Mutating an antibody Fv against a Pusillimonas ferredoxin

The target is ferredoxin from Pusillimonas: MAFVVTESCIACKYTDCVSVCPMECFFEGPNFMVINPDECIDCSICVGQCPVGAIVEASEIAPDQAHFVQLNRDLSHDPRWKRITQAKPPLPEHEVWAAAKNKLHLLKQQIET

The starting Fv, with each chain numbered sequentially: VH: EVKLLESGPGLVAPSESLSITCTISGFSLTDHGVSWIRQPPGKGLEWLGVIFRKGQKFFNSLFKSRLSITRDNSKSQVFLEMDSLQTDDTAMYYCAKISAKTRFSYWGQGTSVTVSS VL: EIVMTQSPKFMSTSIGDRVNITCKATQNLKLYFTWYQQKPGQSPQALIFLATNRKTGVPARFTGSGSGTDFTLTINNVKSEDLADYFCLQYATLLSTFGSGTKLEIK

In silico complex, binder last:
Amino acid sequence: MAFVVTESCIACKYTDCVSVCPMECFFEGPNFMVINPDECIDCSICVGQCPVGAIVEASEIAPDQAHFVQLNRDLSHDPRWKRITQAKPPLPEHEVWAAAKNKLHLLKQQIET
Amino acid sequence: EVKLLESGPGLVAPSESLSITCTISGFSLTDHGVSWIRQPPGKGLEWLGVIFRKGQKFFNSLFKSRLSITRDNSKSQVFLEMDSLQTDDTAMYYCAKISAKTRFSYWGQGTSVTVSS
Amino acid sequence: EIVMTQSPKFMSTSIGDRVNITCKATQNLKLYFTWYQQKPGQSPQALIFLATNRKTGVPARFTGSGSGTDFTLTINNVKSEDLADYFCLQYATLLSTFGSGTKLEIK
Repeated sequence: MAFVVTESCIACKYTDCVSVCPMECFFEGPNFMVINPDECIDCSICVGQCPVGAIVEASEIAPDQAHFVQLNRDLSHDPRWKRITQAKPPLPEHEVWAAAKNKLHLLKQQIET
Repeated sequence: EVKLLESGPGLVAPSESLSITCTISGFSLTDHGVSWIRQPPGKGLEWLGVIFRKGQKFFNSLFKSRLSITRDNSKSQVFLEMDSLQTDDTAMYYCAKISAKTRFSYWGQGTSVTVSS
Repeated sequence: EIVMTQSPKFMSTSIGDRVNITCKATQNLKLYFTWYQQKPGQSPQALIFLATNRKTGVPARFTGSGSGTDFTLTINNVKSEDLADYFCLQYATLLSTFGSGTKLEIK
């Protein structure tokens, strides 16, 4: 069972979790991050680093978050999503979105200009 | 049902090596890691090391130079090897399943190892 | 290396009393902290995980509190079956560390 980044990360992108991953299996997009499930070793130490509790074990994911399992797999293999190993500041509006729900429509897969 | 069972030699002479087998059922070693913990008589718990689902290993630095952890996924077995045993290595040796919530979710009953000449 | 300082080492108490057992860590654990109970002749069993969450089947008289570096296990209304050793565990890093343990004796 891999760990999965869920909705709470969208538009926040705290990144506290990436530096503790021994497999460096996090990938970043413009306003979200994902875990490559094929590289994850289920050590769980990333879970406690997330201020909004976005990271869960796939086997314990809530039904309304279940689509993030496949989303993490797909986006971690998207060539536009790059591996991230060093923490970065959260997004400027993270305090606005930290407790928000129903954020899937906000997800950005690439930067558009 | 998750179960873990340790099997070891019981008695080992000083300076010799220890081998303990942890046999698991109710989960797959390709899905979950297994950790080794020991408890000297009348004393506290000492974490020894872990092997994760993809085979990555991490060890307590105090024991790192003389520990080896290996596994056979097809037999559902994890092996602990310890070299150069001394009398203060006398302990109950446990294997435990790794989980995100509690860290060690299921424990074996333990196997007693006595180091004595 | 994270050091866990657990106290007291021994405690003798009466049925109905309130007991506090403490662990202090040398680094911020956030919530990555579990209390274990080990009854005589048994393997350890988790009581409280993520510092404050009771495992299913654990009586409500057991409470975990604290975060960061200071953690407390409280046993209210102690019962005879609470005779055990109690251990704290940090798992904020890959290298887990136990506290030294507390032996609880019931008068």

All structures and binding effects here are a prediction model's best guesses, and none has been measured.

Round 1 tries heavy-chain Arg53→Ile + Lys54→Pro in CDR-H2, which is predicted to weaken binding severely. In the parent, Arg53 forms a salt bridge with target Asp42 and hydrogen bonds to the target backbone at Pro37 and Cys40, while Lys54 bonds to the backbone of target Asp38. The mutant has no reliable docking geometry to inspect, but removing positive, hydrogen-bonding side chains from beside an acidic loop is a plausible cause.

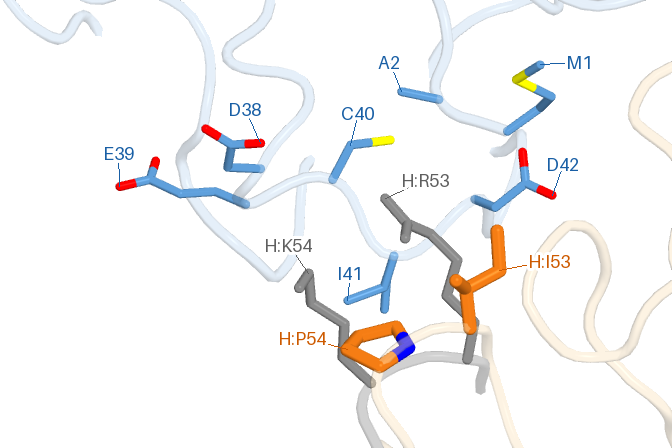
Heavy-chain Arg53→Ile + Lys54→Pro near target Asp38 to Asp42, with old side chains gray, new ones orange and target residues blue. The close-ups each come from a single predicted structure, whose polar contacts are dashed; the text follows the consensus of the predictions, so the two can differ.

Round 2, heavy-chain Lys101→Ser + light-chain Tyr32→Ser, is predicted to strengthen binding greatly and becomes the parent. In CDR-L1, Tyr32 lay against target Val47 and Gly48, bonding to the latter's backbone. Ser32 bonds to target Gln49 instead, light-chain Leu29 gains a backbone hydrogen bond to Gln49, and light-chain Lys30 reaches Gln49 and target Asp16. The smaller residue probably lets the loop settle against this helix. In CDR-H3, Ser101 gives up a salt bridge to target Glu60, and its share of the outcome is unknown.

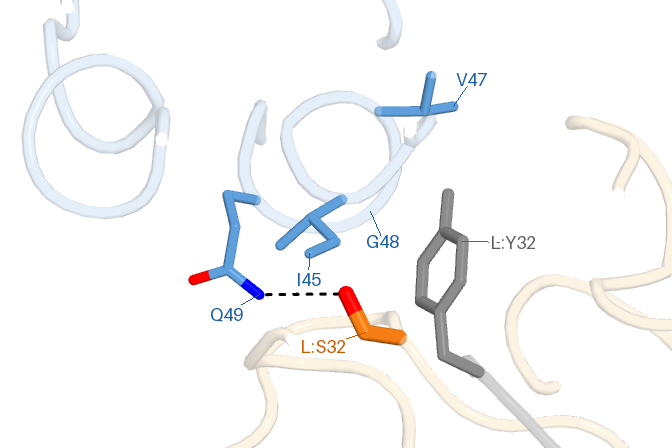
Light-chain Tyr32→Ser beside target Ile45, Val47, Gly48 and Gln49.

In round 3, heavy-chain Gly33→Ser + Thr102→Ser leaves predicted binding essentially unchanged, so the parent stays. Ser33 in CDR-H1 adds a hydrogen bond to the backbone of target Ile41, but heavy-chain Gln56 stops packing there, possibly offsetting it. Position 102 in CDR-H3 makes no consistent contact either way.

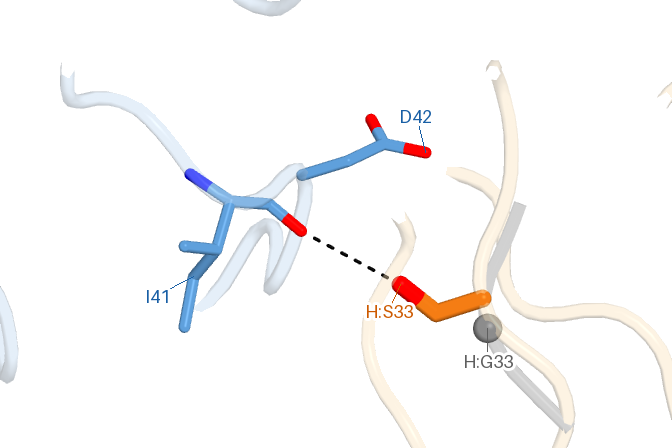
Heavy-chain Gly33→Ser with target Ile41 and Asp42.

Round 4 combines heavy-chain Phe52→Tyr + Arg103→Tyr with light-chain Leu50→Ile + Thr93→Val, and underperforms in silico. Tyr52 keeps the CDR-H2 packing on target Ile41 and Cys43, but Tyr103 in CDR-H3 loses arginine's hydrogen bonds to target Cys43 and Ser44. Ile50 in CDR-L2 only grazes target Val47, where leucine packed, and position 93 in CDR-L3 remains peripheral. Any of these could contribute, and none is kept.

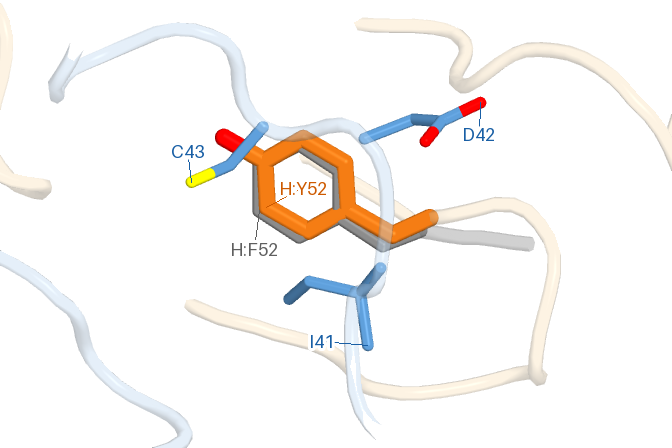
Heavy-chain Phe52→Tyr with target Ile41, Asp42 and Cys43.

Heavy-chain Lys54→Trp + Ala100→His, in round 5, is predicted to destabilize the complex. Trp54 spreads over target residues 38 to 41 but loses the bond to the Asp38 backbone. His100 in CDR-H3 keeps alanine's contact with target Phe3 and adds hydrogen bonds to target Glu57 and Glu60. The extra contact does not pay, perhaps because a neutral ring suits the acidic loop less well than lysine.

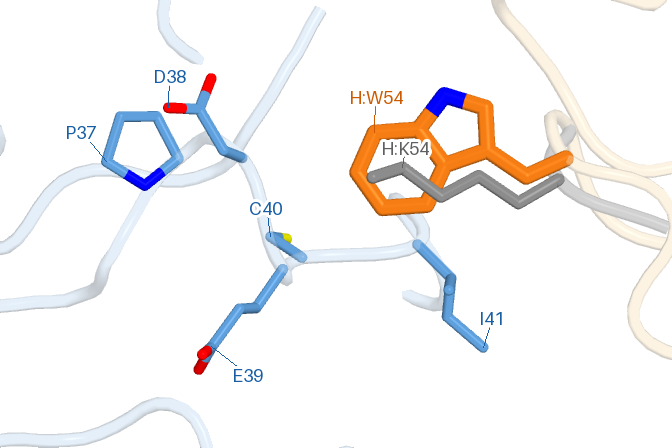
Heavy-chain Lys54→Trp along target Pro37 to Ile41.

Round 6 brings heavy-chain Thr102→Ser + Arg103→Tyr and light-chain Leu31→Arg + Ala92→Ser, a set that outperforms the parent in silico and replaces it. Tyr103 trades arginine's hydrogen bonds for packing on target Ile45, a natural partner for a ring. Arg31 in CDR-L1 preserves the backbone-to-backbone bond with target Gly48, while Ser92 in CDR-L3 is marginal and Ser102 has no regular partner. These contacts do not clearly explain the gain. Tyr103 was also in round 4, so its effect depends on context or is outweighed by its companions.

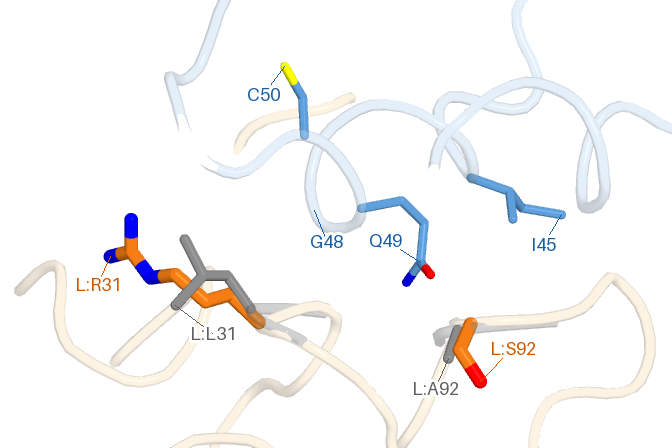
Light-chain Leu31→Arg + Ala92→Ser near target Ile45, Gly48, Gln49 and Cys50.

Round 7, heavy-chain Asp31→His + light-chain Leu94→Trp, comes out about level in silico and is not adopted. Position 31 in CDR-H1 stays at the fringe, near target Asp42. Trp94 in CDR-L3 loses leucine's packing on target Pro22 and Ile45, and heavy-chain Ala100 leaves target Phe3. New contacts may compensate: heavy-chain Phe58 meets Pro22, and heavy-chain Ser102 bonds to target Cys43 and Ser44.

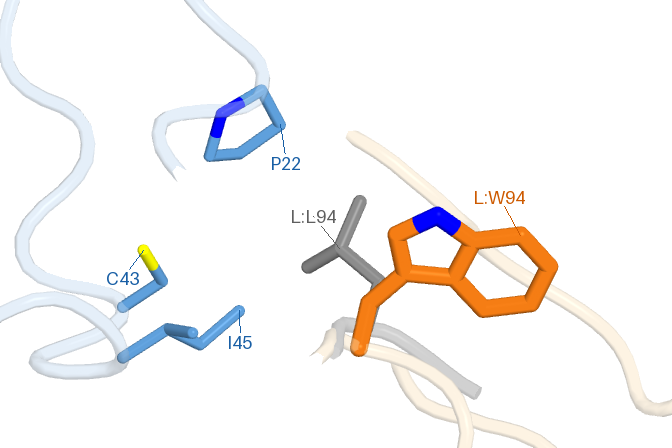
Light-chain Leu94→Trp with target Pro22, Cys43 and Ile45.

With heavy-chain Asp31→Asn + light-chain Ser32→Leu, round 8 is predicted to destabilize the complex badly. Asn31 remains peripheral. Leu32 packs on target Gly48 and Gln49 but cannot supply serine's hydrogen bond. Light-chain Leu29 and Arg31 also lose their backbone bonds to that helix, and light-chain Leu50 comes off target Val47. The extra bulk seems to displace the loop, at a cost that a new salt bridge from light-chain Lys30 to target Asp16 does not cover.

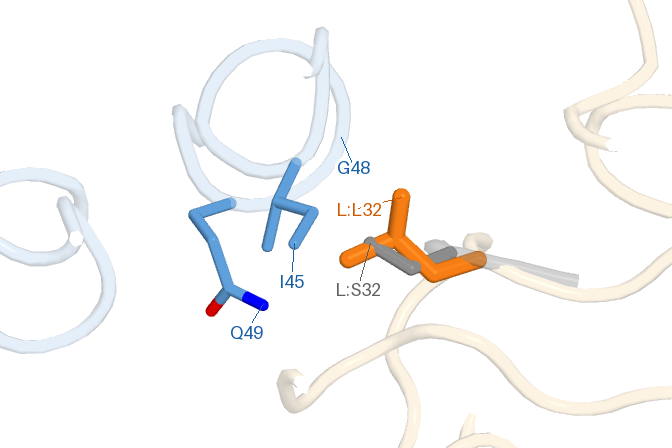
Light-chain Ser32→Leu against target Ile45, Gly48 and Gln49.

Round 9 tests light-chain Leu29→Phe + Leu50→Ile, and predicted binding weakens. Phe29 retains the backbone bond to target Gln49, and Ile50 still packs on target Val47, so the contacts offer no explanation. The parent stands.

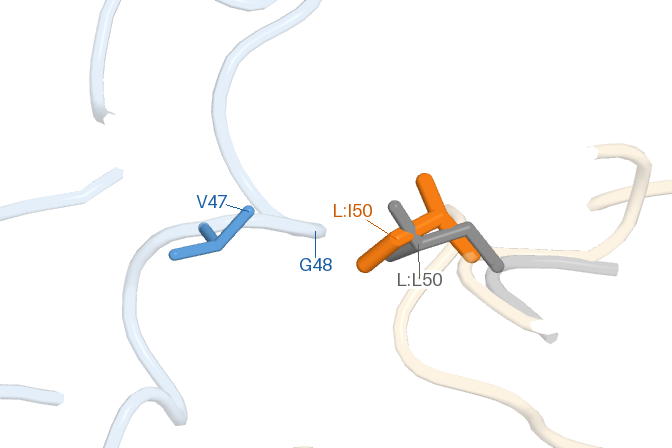
Light-chain Leu50→Ile beside target Val47 and Gly48.

In round 10, light-chain Ser32→Lys + Ala92's replacement Ser92→Phe underperforms drastically in silico, and the model finds no convincing way to dock it. In the parent, Ser32 bonds to target Gln49 and Ser92 lightly brushes Gln49 and target Val20. Putting large side chains at both positions probably crowds the same patch.

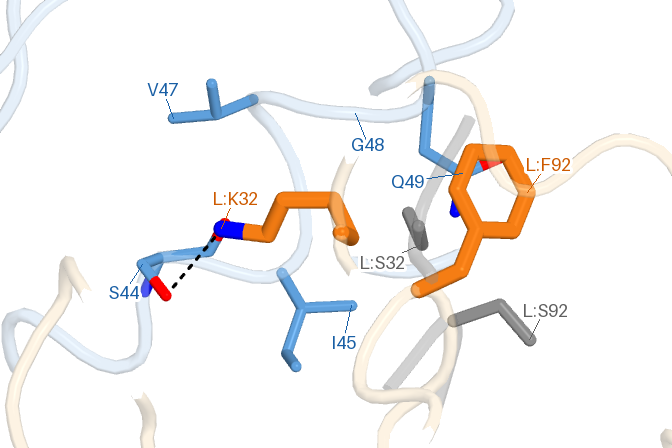
Light-chain Ser32→Lys + Ser92→Phe with target Ser44, Ile45 and Val47 to Gln49.

Round 11 makes heavy-chain Lys54→Arg + Phe58→Val and light-chain Leu29→Asn + Ser32→Met, with a large predicted weakening of binding. Arg54 reproduces lysine's contacts, and Val58 in CDR-H2 loses only glancing ones. CDR-L1 changes more: Met32 packs on target Ile45 and Gly48 instead of bonding to Gln49, and light-chain positions 29 and 31 lose their backbone bonds to the helix. The resemblance to round 8 points to bulk at position 32, without isolating it.

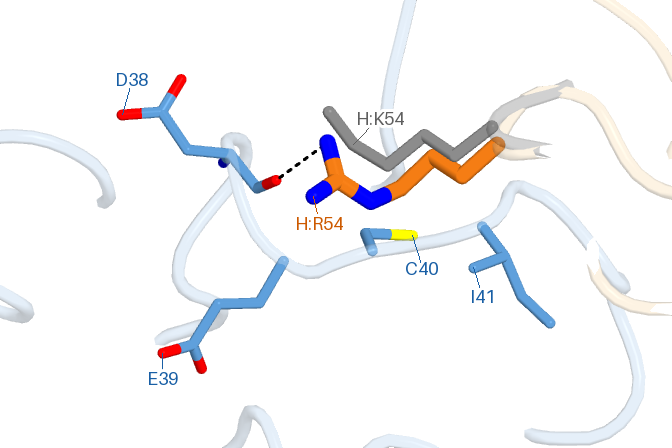
Heavy-chain Lys54→Arg near target Asp38 to Ile41.

Heavy-chain Phe52→Val + Ile98→Leu, tried in round 12, is predicted to destabilize the complex. Val52 still touches target Cys43 but no longer reaches Ile41, and Leu98 in CDR-H3 loses a faint contact with target residues 42 to 44. Heavy-chain Arg53 and Lys54 switch backbone partners, suggesting that the phenyl ring helps position CDR-H2.

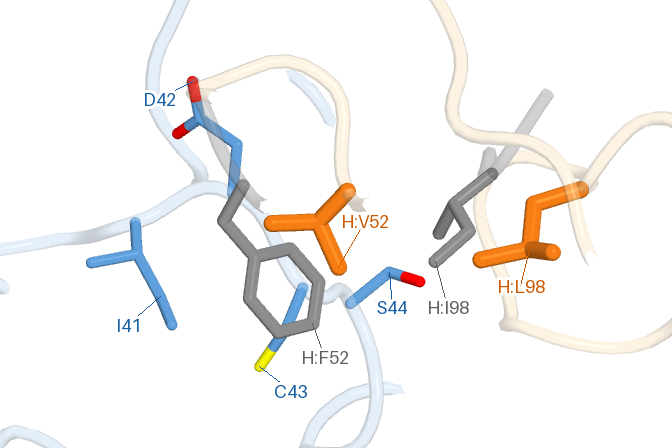
Heavy-chain Phe52→Val + Ile98→Leu with target Ile41 to Ser44.

Round 13, heavy-chain Phe52→Ile + light-chain Leu94→Tyr, underperforms in silico. Ile52 keeps the packing on target Ile41 and Cys43, and Tyr94 keeps target Pro22 and Ile45 while adding a bond to the backbone of target Val20. However, heavy-chain Arg53 and Lys54 rearrange much as in round 12, so the shape of residue 52 may matter as well as its hydrophobicity.

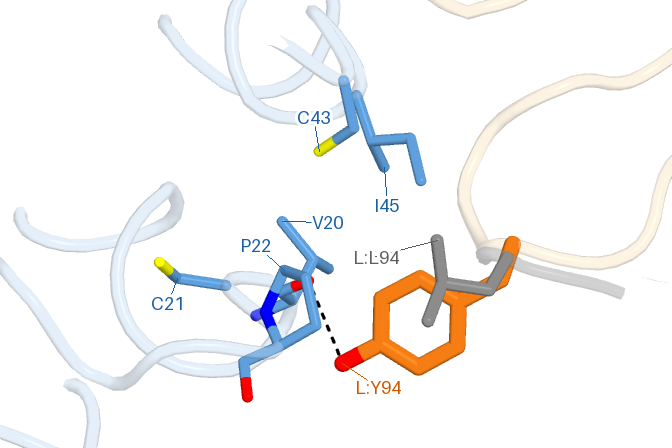
Light-chain Leu94→Tyr among target Val20, Pro22, Cys43 and Ile45.

For round 14, light-chain Lys30→Gly + Leu50→Phe is predicted to weaken binding sharply. Glycine gives up lysine's packing on target Asp16 and Gln49, removes a positive charge near the aspartate and may loosen CDR-L1. Phe50 still meets target Val47, though the ring could fit less well than leucine.

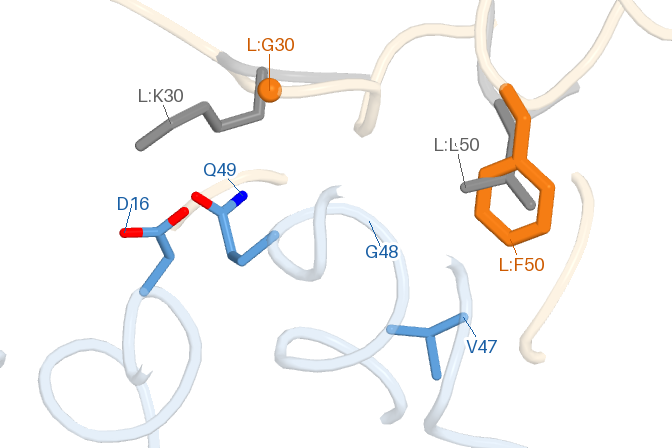
Light-chain Lys30→Gly + Leu50→Phe with target Asp16 and Val47 to Gln49.

Round 15 introduces heavy-chain His32→Lys + Ala100→Ser, which is predicted to stabilize the complex and is carried forward. In CDR-H1, histidine hardly reached target Glu57, whereas the longer, charged lysine forms a salt bridge with it. Ser100 leaves target Phe3 to pack on Glu57 and hydrogen bond to target Glu60. Heavy-chain Ser102 also gains bonds to target Cys43 and Ser44, and heavy-chain Lys54 to the backbone of target Cys40. Both mutations plausibly suit this acidic patch.

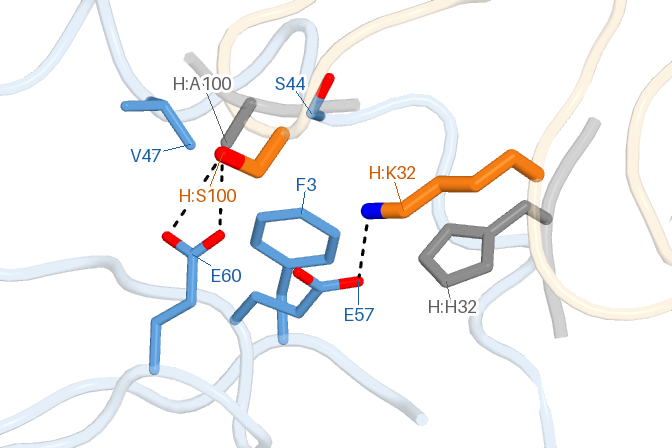
Heavy-chain His32→Lys + Ala100→Ser with target Phe3, Ser44, Glu57 and Glu60.

Round 16, heavy-chain Lys32→His + light-chain Lys30→Gly, underperforms the new parent in silico. The reversion removes the salt bridge to target Glu57, and Gly30 again forfeits packing on target Asp16 and Gln49. Either loss could be responsible.

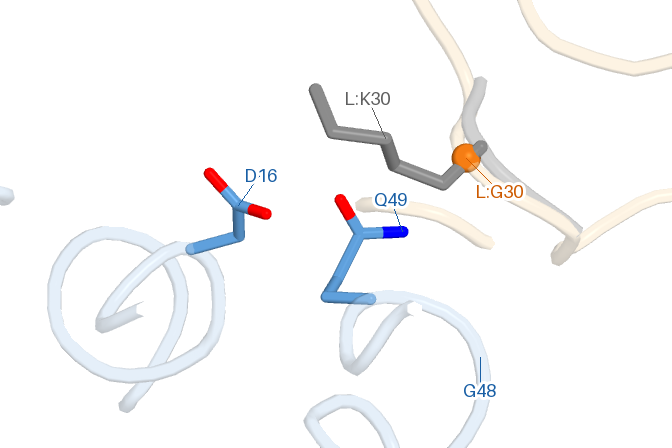
Light-chain Lys30→Gly near target Asp16, Gly48 and Gln49.

In round 17, heavy-chain Lys54→Leu + Phe58→Tyr + Ser100→Phe + Ser102→Thr is predicted to weaken binding. Leu54 swaps backbone bonds to target Asp38 and Cys40 for packing on Ile41, and Tyr58 stays marginal. Phe100 covers target Phe3, Val47 and Glu57 but loses the bond to Glu60, while Thr102 disengages from target residues 43 to 45. Heavy-chain Ser99 also loses its backbone bond to target Ser44, and light-chain Arg31 its bonds to target Val47 and Cys50. The added packing apparently cannot replace this polar network.

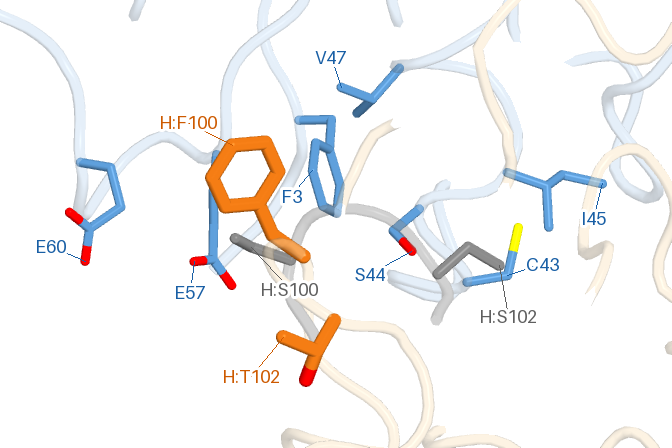
Heavy-chain Ser100→Phe + Ser102→Thr with target Phe3, Cys43 to Ile45, Val47, Glu57 and Glu60.

Round 18, heavy-chain Ser102→Tyr + light-chain Lys30→Gln, makes little difference to predicted binding, and the parent is retained. Tyr102 loses the bond to target Cys43 but keeps its backbone bond to Ser44 and its packing on Ile45. Gln30 hydrogen bonds to target Asp16 and still packs on Gln49, suggesting that a long polar side chain can serve here without a charge.

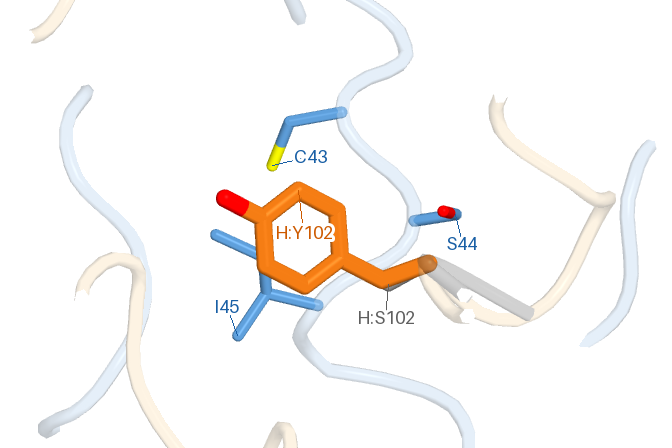
Heavy-chain Ser102→Tyr beside target Cys43, Ser44 and Ile45.

The best design overall is the one from round 15, which far outperforms the starting Fv in silico and has a confidently modelled interface. It carries heavy-chain His32→Lys + Ala100→Ser + Lys101→Ser + Thr102→Ser + Arg103→Tyr and light-chain Leu31→Arg + Tyr32→Ser + Ala92→Ser.

Its sequence is: VH: EVKLLESGPGLVAPSESLSITCTISGFSLTDKGVSWIRQPPGKGLEWLGVIFRKGQKFFNSLFKSRLSITRDNSKSQVFLEMDSLQTDDTAMYYCAKISSSSYFSYWGQGTSVTVSS VL: EIVMTQSPKFMSTSIGDRVNITCKATQNLKRSFTWYQQKPGQSPQALIFLATNRKTGVPARFTGSGSGTDFTLTINNVKSEDLADYFCLQYSTLLSTFGSGTKLEIK

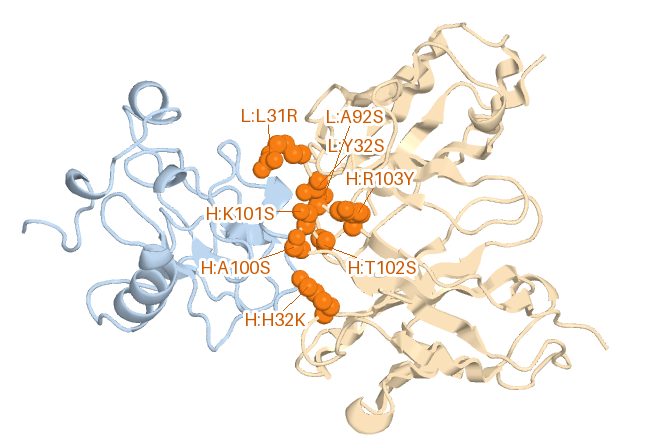
The whole final complex, with the target pale blue, the binder pale orange and side chains that differ from the start as orange spheres.

Because every round changes several residues, the preferences at single positions are inferences. On the heavy chain, the predictions favor positive charge facing the target's acidic surface: Lys32 at Glu57, Arg53 at Asp42, and Lys54 at the backbone of Asp38 and Cys40. They favor phenylalanine at heavy-chain 52, resting on target Ile41 and Cys43. In CDR-H3 they favor a small polar residue at 100 for target Glu60, and hydrogen bonds from 99 and 102 to the target's Cys43 and Ser44, with serine or tyrosine workable at 102.

On the light chain, the predictions favor a close fit to the target helix at Val47 to Gln49. That means serine at 32, backbone hydrogen bonds from 29 and 31, and a long polar residue such as lysine or glutamine at 30, facing target Asp16. Leucine suits light-chain 50 against target Val47, and light-chain 94 against target Pro22 and Ile45.

The predictions argue against bulk at light-chain 32, glycine at light-chain 30, and hydrophobic replacements at heavy-chain 53 and 54. More generally, avoid buying extra packing at the expense of the hydrogen bonds that appear to seat the loops on this target.